# Fitting a minibinder to ribosomal protein uL23

The starting design is a 94-residue minibinder that lays its second helix and third strand against uL23, a protein of the large ribosomal subunit of Thermoplasma acidophilum. All structures and outcomes here are computed, and none is confirmed by experiment.

Target sequence: MKGDIIISPLSTEKTALMAEKENKLTLMVRRDANREMIKKEVEERFGVKVEGINVMITKKGKKAIVKLAKEYSAEEIAERIGVF

Starting design: SLLNKEVLVVMPDGDSILFTLRQAKKLIKRLPKKNKEFRDFLEDLINIAEEEYEEDENDPYGPVMFIEDNSPEFKESFKKGKKILEKIIKEDNQ

Folding the sequences together gives this model.
């Protein structure tokens, strides 16, 4: 199976607000990852439920915005993966 | 202010539109309430575009965003949103 689909979290003032205010993780992901692959990886790796994903390809790479179910905290997950 | 900064959005079929962040925010206000998924997409798009601009202050051009969602429902929403956005752009110019 393919390995690390998630390259890194995006850690900026904007993405921190998205995590706090909207319960959304913002991730850099591999170019070959699609919505279903990203959802599965996030749910399995972090033990959460994903409510929605938007994926955009930018010149900086492929970015995924992942909304978590209410019982999970995107802020807590972002801190866990953004610690390095 | 980032409101005058532009974003180019490109769909998988090559359909595209260029707009400012101000115009995208106006579009969000004018979209039908039933179009929640496209509205959520636009909100995420604006946040990412603002982030891209903050990361590269030397880029004279805005981000280009390629969309992977190729579902008929999303394509239809994009087309309807694009028509409204074209009216907003026309209003801004005259």
């Amino acid at each position: 199976m393919k390995g690390d689909i998630i390259i890194s979290p995006l850690s900026t003032e904007k993405t921190a607000l998205m995590a706090e205010k909207e319960n959304k993780l913002t991730l850099m992901v591999r170019r070959d990852a699609n919505r279903e692959m990203i959802k599965k990886e996030v749910e399995e790796r972090f033990g959460v439920k994903v409510e929605g994903i938007n994926v955009m390809i930018t010149k900086k790479g492929k970015k995924a915005i992942v909304k978590l179910a209410k019982e999970y905290s995107a802020e807590e997950i972002a801190e866990r993966i953004g610690v390095f | 202010s980032l409101l005058n900064k532009e974003v180019l959005v490109v769909m998988p079929d090559g359909d595209s539109i260029l707009f400012t962040l101000r115009q995208a925010k106006k579009l969000i206000k004018r979209l039908p309430k039933k179009n929640k998924e496209f509205r959520d997409f636009l909100e995420d798009l604006i946040n990412i575009a603002e982030e891209e601009y903050e990361e590269d202050e030397n880029d004279p051009y805005g981000p280009v965003m390629f969309i992977e969602d190729n579902s008929p429902e999303f394509k239809e929403s994009f087309k309807k949103g694009k028509k409204i956005l074209e009216k907003i752009i026309k209003e801004d110019n005259q």

On binder helix 2, Phe41, Leu45 and Ile48 gather around target Met56, while Asp44, Glu50, Glu51, Glu52 and Glu55 form salt bridges with target lysines. On strand 3, binder Phe66 shares a backbone hydrogen bond with target Ile57. In the following loop, binder Glu68 and Asp69 pair with target Lys62 and Arg35, respectively.

Each step swaps residues in the best binder so far, the incumbent, and is judged against it. Residues belong to the binder unless marked as the target's.

## The N-terminus and the face of helix 2

Step 1 swaps leucine 3 to glutamate and asparagine 4 to aspartate. Predicted binding is essentially unchanged, and the starting design remains the incumbent. Neither loop position has a lasting contact with the target before or after, so the added negative charges appear to find no partner.

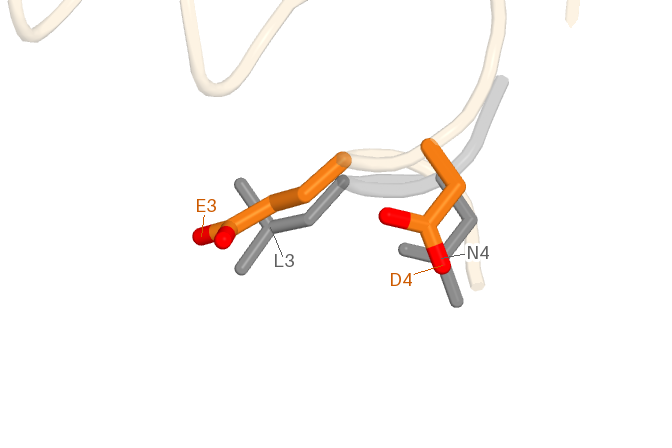
Leucine 3 to glutamate and asparagine 4 to aspartate, with old side chains gray and new ones orange; target residues, blue in other close-ups, are too distant to appear. These views use one predicted model apiece and draw its polar contacts as dashes; the text follows the consensus of the predictions, so the two can differ.

Step 2 changes asparagine 47 to glutamate, glutamate 51 to aspartate, glutamate 52 to tryptophan and tyrosine 61 to lysine. Predicted binding is sharply reduced. In the incumbent, Glu51 and Glu52 both pair with target Lys63, Asn47 lies against target Lys14 and Met18, and Tyr61 grazes target Lys59. The variant cannot be placed reliably, but shortening one acid and replacing the other with a bulky ring could disrupt the shared pairing.

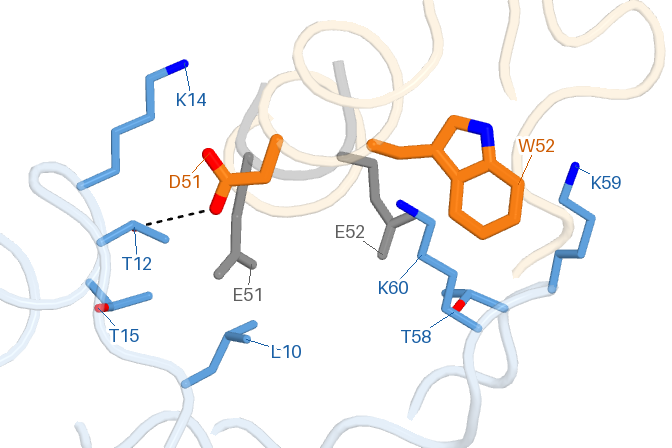
Glutamate 52 to tryptophan and glutamate 51 to aspartate, near target Thr12, Lys14, Thr58 and Lys60.

## Helix 2, strand 3 and the adjoining loop

Step 3, glutamate 50 to valine with methionine 65 to tyrosine, leaves predicted binding about the same and is not kept. Val50 gives up the salt bridge to target Lys14, and Glu52 no longer rests on target Lys60. On strand 3, Tyr65 keeps the contact with target Thr58 and also reaches target Met56. Gains and losses may cancel, or each may matter little.

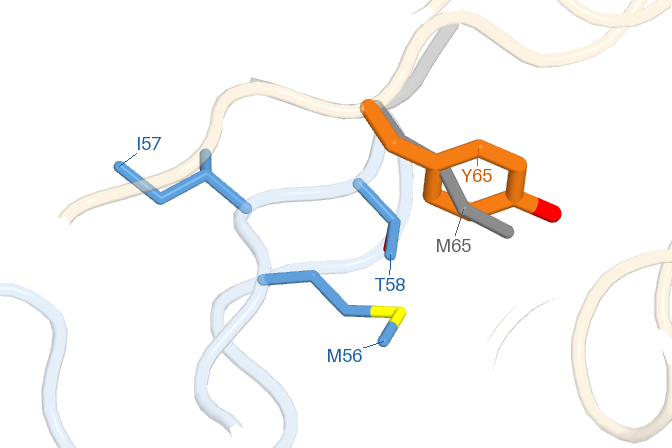
Methionine 65 to tyrosine, beside target Met56, Ile57 and Thr58.

In step 4, leucine 45 to isoleucine and glutamate 68 to aspartate make no clear difference to predicted binding, so the incumbent stays. Ile45 offers target Met56 a hydrophobic surface much as leucine does. The shorter Asp68 trades contact with target Ile57 and the salt bridge to target Lys62 for packing and a backbone hydrogen bond with target Val55, apparently an even exchange.

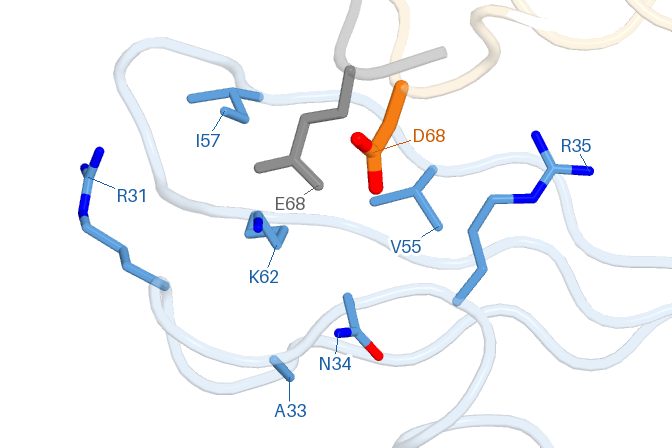
Glutamate 68 to aspartate, with target Arg35, Val55, Ile57 and Lys62.

Step 5 swaps aspartate 44 to glutamine and glutamate 51 to serine, and predicted binding is greatly reduced. The incumbent's Asp44 pairs with target Lys24, hydrogen-bonds to target Asn54 and touches target Ile65, while Glu51 meets target Thr12 and Lys63. Neutral replacements cannot form either salt bridge, which may be why no dependable binding arrangement emerges.

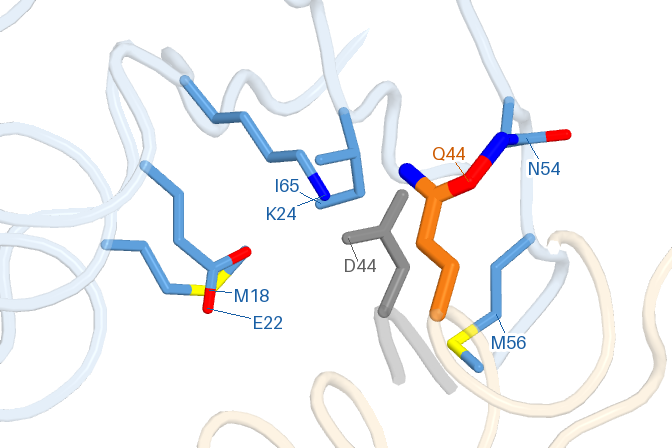
Aspartate 44 to glutamine, among target Glu22, Lys24, Asn54 and Ile65.

Glutamate 52 to isoleucine and glutamate 68 to lysine make up step 6. Predicted binding is strongly reduced. The variant's placement is uncertain, but isoleucine can reproduce neither Glu52's hydrogen bond to target Thr58 nor its salt bridge to target Lys63. Lys68 also puts a positive charge where an acid pairs with target Lys62 in the incumbent.

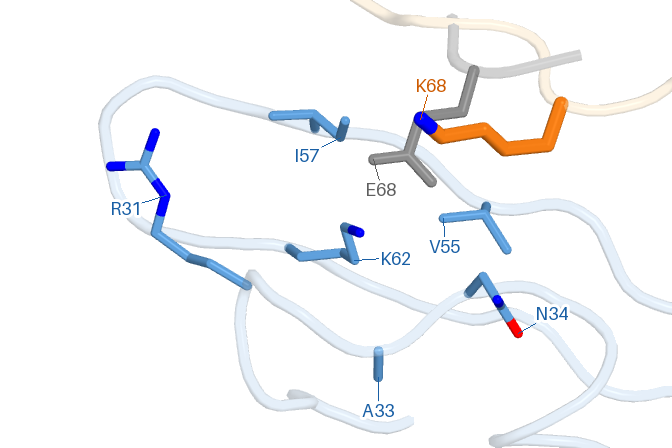
Glutamate 68 to lysine, near target Val55, Ile57 and Lys62.

## Helix 2 and its surroundings

Step 7 takes aspartate 40 to threonine and aspartate 56 to proline, which reduces predicted binding. Both original residues only skim the target, as does Thr40, while Pro56 loses touch. Elsewhere, Glu51 gains contact with target Lys14 and Glu43 escapes the like charge of target Glu22, but Glu55 loses its salt bridge to target Lys60 and Phe66 its backbone bond to target Ile57. A rigid proline just past helix 2 may shift the loop and strand that follow.

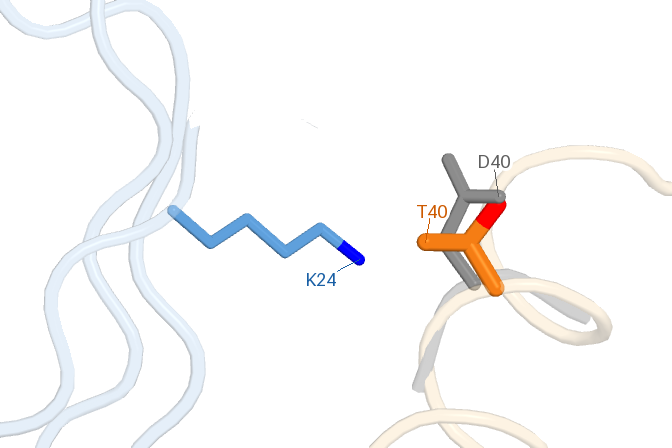
Aspartate 40 to threonine, beside target Lys24.

Step 8 combines aspartate 40 to asparagine, asparagine 47 to glutamine, glutamate 51 to serine and aspartate 56 to tyrosine. Predicted binding is reduced, and the complex is too uncertain to show new contacts. Three acids disappear opposite a lysine-rich surface. Losing the pairing of Glu51 with target Lys63, as in step 5, is a plausible contributor.

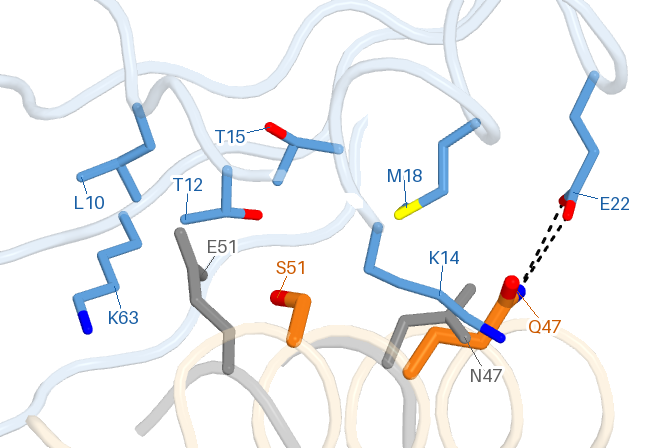
Asparagine 47 to glutamine and glutamate 51 to serine, with target Thr12, Lys14, Met18 and Lys63.

Step 9 swaps alanine 24 to valine and proline 63 to aspartate. Predicted binding is improved, and this variant becomes the incumbent. Position 24, on helix 1, stays clear of the target. Unlike the proline, Asp63 brushes target Lys59, while Leu45 loosens its contact with target Met56. An acid near a lysine or a more flexible loop could help, but the contacts do not clearly explain the gain.

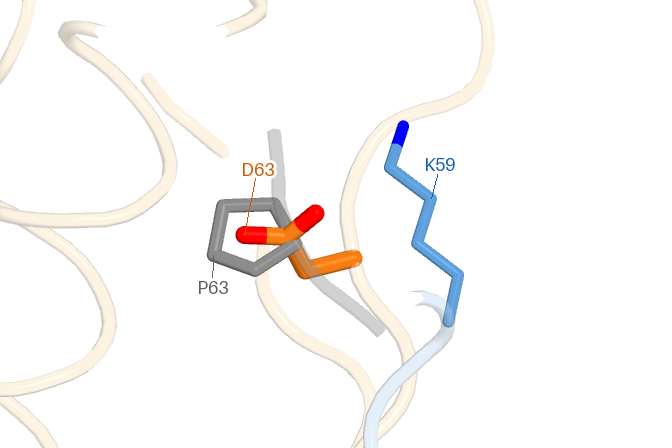
Proline 63 to aspartate, next to target Lys59.

Step 10 changes aspartate 44 to leucine, isoleucine 48 to valine, aspartate 59 to glutamate and phenylalanine 66 to valine. The result is a large reduction in predicted binding, with no trustworthy placement. Leucine cannot make Asp44's polar contacts, and Val48 offers less surface where isoleucine meets target Met56, Lys63 and Ile65. The other swaps alter the partners of target Lys59 and Ile57, so no single cause can be assigned.

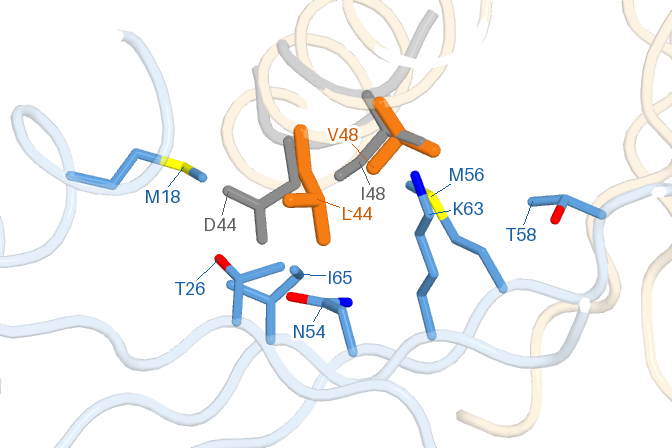
Aspartate 44 to leucine and isoleucine 48 to valine, facing target Asn54, Met56, Lys63 and Ile65.

With glutamate 50 to histidine and glutamate 52 to arginine in step 11, predicted binding is severely reduced. The original acids pair with target Lys14 and Lys63, respectively. No reliable new contacts are available, but arginine would bring positive charge close to target Lys60 and Lys63, making repulsion plausible.

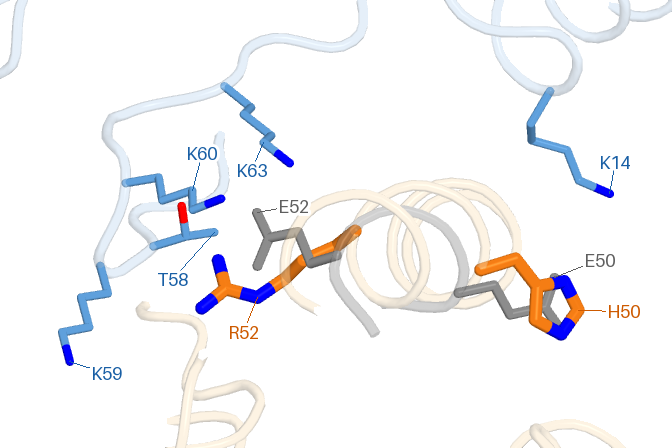
Glutamate 52 to arginine and glutamate 50 to histidine, with target Lys14, Thr58, Lys60 and Lys63.

Step 12 swaps glutamate 52 to glycine and aspartate 56 to serine, and predicted binding is reduced. Gly52 loses the contacts with target Thr58, Lys60 and Lys63, while position 56 remains marginal. The missing glutamate seems the likelier cause, and glycine also tends to destabilize helices.

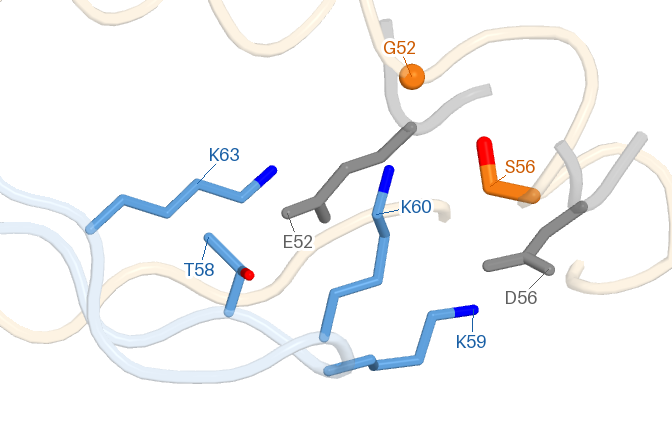
Glutamate 52 to glycine and aspartate 56 to serine, near target Thr58, Lys59, Lys60 and Lys63.

## Around the target strand bearing Met56

Step 13 pairs glutamate 50 to glycine with glutamate 68 to leucine, reducing predicted binding. The salt bridges to target Lys14 and Lys62 vanish, and Leu68 only grazes target Val55. Strand 3 also loosens, as Met65 leaves target Thr58 and Phe66 loses its backbone bond to target Ile57. Since steps 3 and 4 each shed one of these salt bridges without net cost, the strand may matter more.

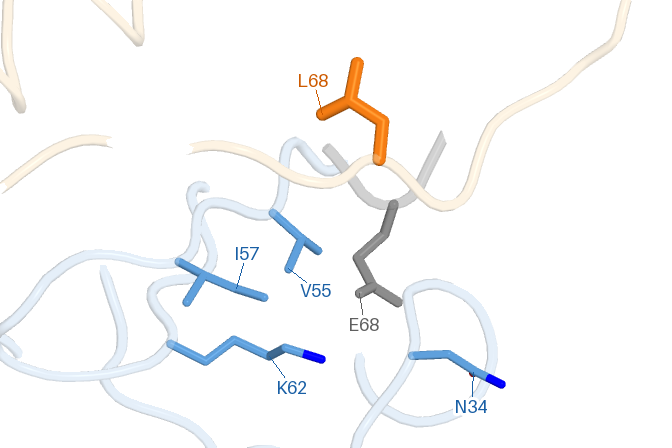
Glutamate 68 to leucine, with target Asn34, Val55, Ile57 and Lys62.

In step 14, leucine 45 to phenylalanine and asparagine 47 to tyrosine leave predicted binding greatly reduced. Phe45 sits more fully against target Met56 than the incumbent's leucine, and Tyr47 retains contact with target Lys14 and Met18, though Glu50 stops packing against that lysine. These modest changes do not account for so large a loss; two added rings may crowd the helix face.

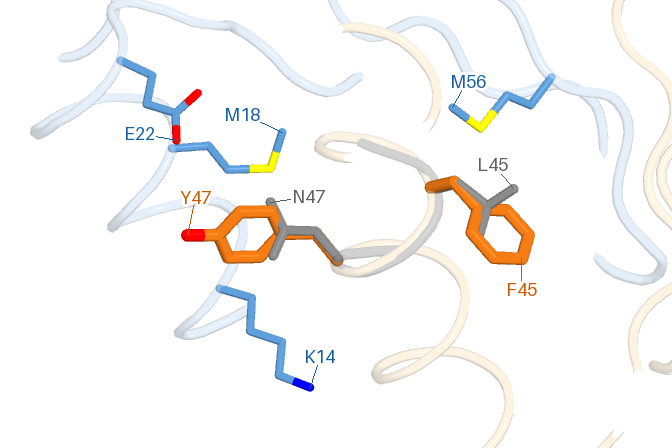
Asparagine 47 to tyrosine and leucine 45 to phenylalanine, opposite target Lys14, Met18, Glu22 and Met56.

Step 15 changes aspartate 56 to glutamine and glutamate 68 to tryptophan. Predicted binding is reduced. Gln56 stays peripheral, while Trp68 forfeits the salt bridge to target Lys62 and finds no stable partner. The same strand 3 contacts disappear as in step 13, suggesting that a large hydrophobic side chain at position 68 disturbs the strand pairing.

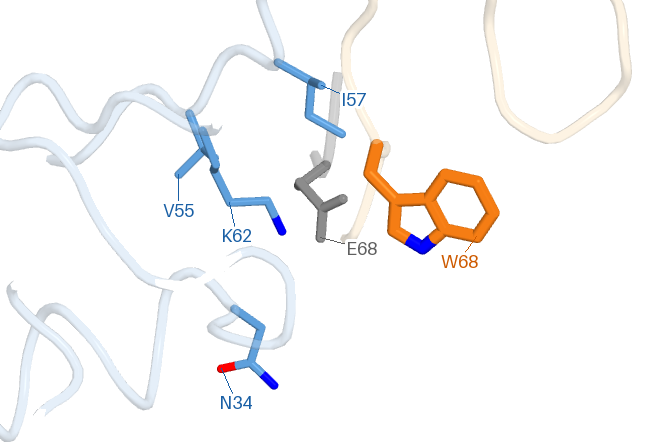
Glutamate 68 to tryptophan, near target Asn34, Val55, Ile57 and Lys62.

Step 16, aspartate 56 to glutamate with methionine 65 to tyrosine, improves predicted binding, and both swaps join the incumbent. Glu56 loses its faint contacts with target Lys59 and Lys60. Tyr65 touches only target Thr58, where the incumbent's methionine also reaches target Met56, and Asp59 loses its salt bridge to target Lys59. However, Glu68 gains a backbone hydrogen bond to target Val55, so the benefit may be indirect. The same tyrosine appears in step 3 without net gain and cannot take sole credit.

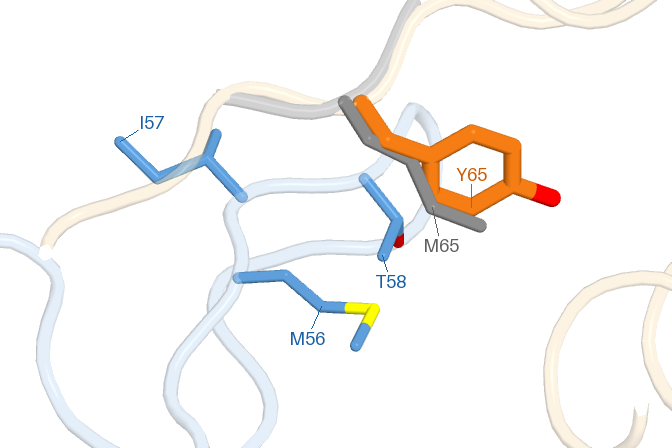
Methionine 65 to tyrosine, alongside target Met56, Ile57 and Thr58.

Step 17 swaps phenylalanine 66 to leucine, glutamate 68 to proline, aspartate 69 to glutamate and asparagine 70 to valine. Predicted binding is improved, and all four are kept. Leu66 preserves both the packing and the backbone bond with target Ile57. Pro68 rests against target Val55 and Lys62, giving up the backbone bond and salt bridge to them. Glu69 lacks the aspartate's salt bridge to target Arg35, but takes over Glu68's contacts with target Asn34 and Arg35, including a hydrogen bond to the latter's backbone. Position 70 stays off the interface. Proline may hold the loop in a suitable shape, though its effect is not isolated.

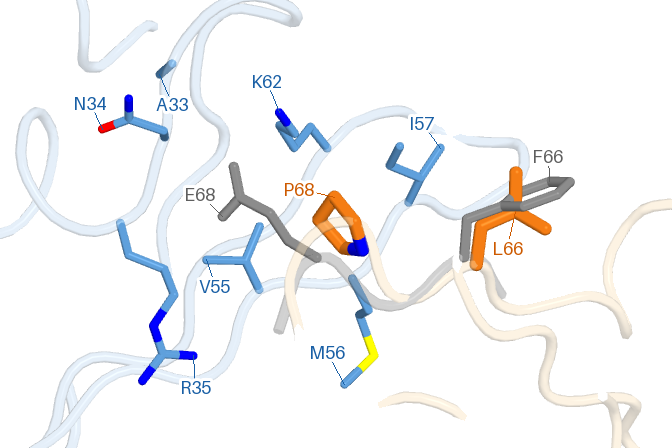
Glutamate 68 to proline and phenylalanine 66 to leucine, with target Asn34, Arg35, Val55, Ile57 and Lys62.

## The whole interface

The best design is the step 17 variant, which also carries the swaps from steps 9 and 16. Its predicted binding is greatly improved over the start, and its interface is modelled with confidence.

Final design: SLLNKEVLVVMPDGDSILFTLRQVKKLIKRLPKKNKEFRDFLEDLINIAEEEYEEEENDPYGDVYLIPEVSPEFKESFKKGKKILEKIIKEDNQ

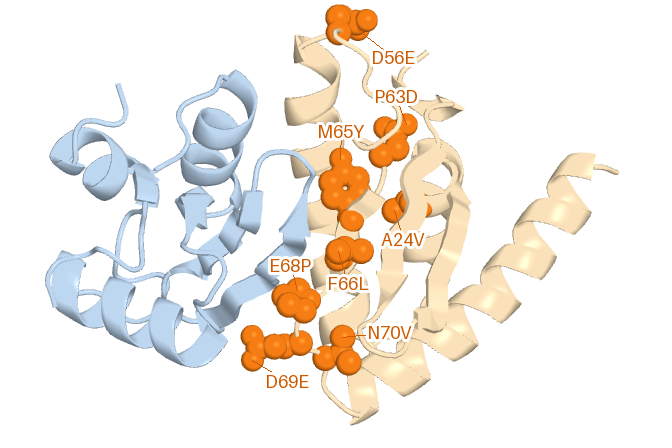
The final complex, with the target pale blue, the binder pale orange and side chains that differ from the start as orange spheres.

Every step changes several residues, so preferences at single positions are inferences. The predictions favor a helix with hydrophobic Phe41 and Ile48 over target Met56, bordered by acids: Asp44 for target Lys24 and Asn54, and Glu51 and Glu52 for target Lys63. Every step that alters one of those three acids reduces predicted binding, as does every step that enlarges Asn47. The salt bridges from Glu50 to target Lys14 and from Asp59 to target Lys59, both present in the final design, seem more expendable.

Beside the helix, the predictions favor a strand whose backbone at position 66 bonds to target Ile57, with leucine or phenylalanine there and Tyr65 against target Thr58. In the following loop, they favor a compact Pro68 against target Val55 and Lys62, together with Glu69 reaching target Asn34 and Arg35. They argue against positive charges facing the target's lysines, aromatic rings at positions 45 and 47 together, and large hydrophobic residues at position 68 or other changes that loosen the strand pairing.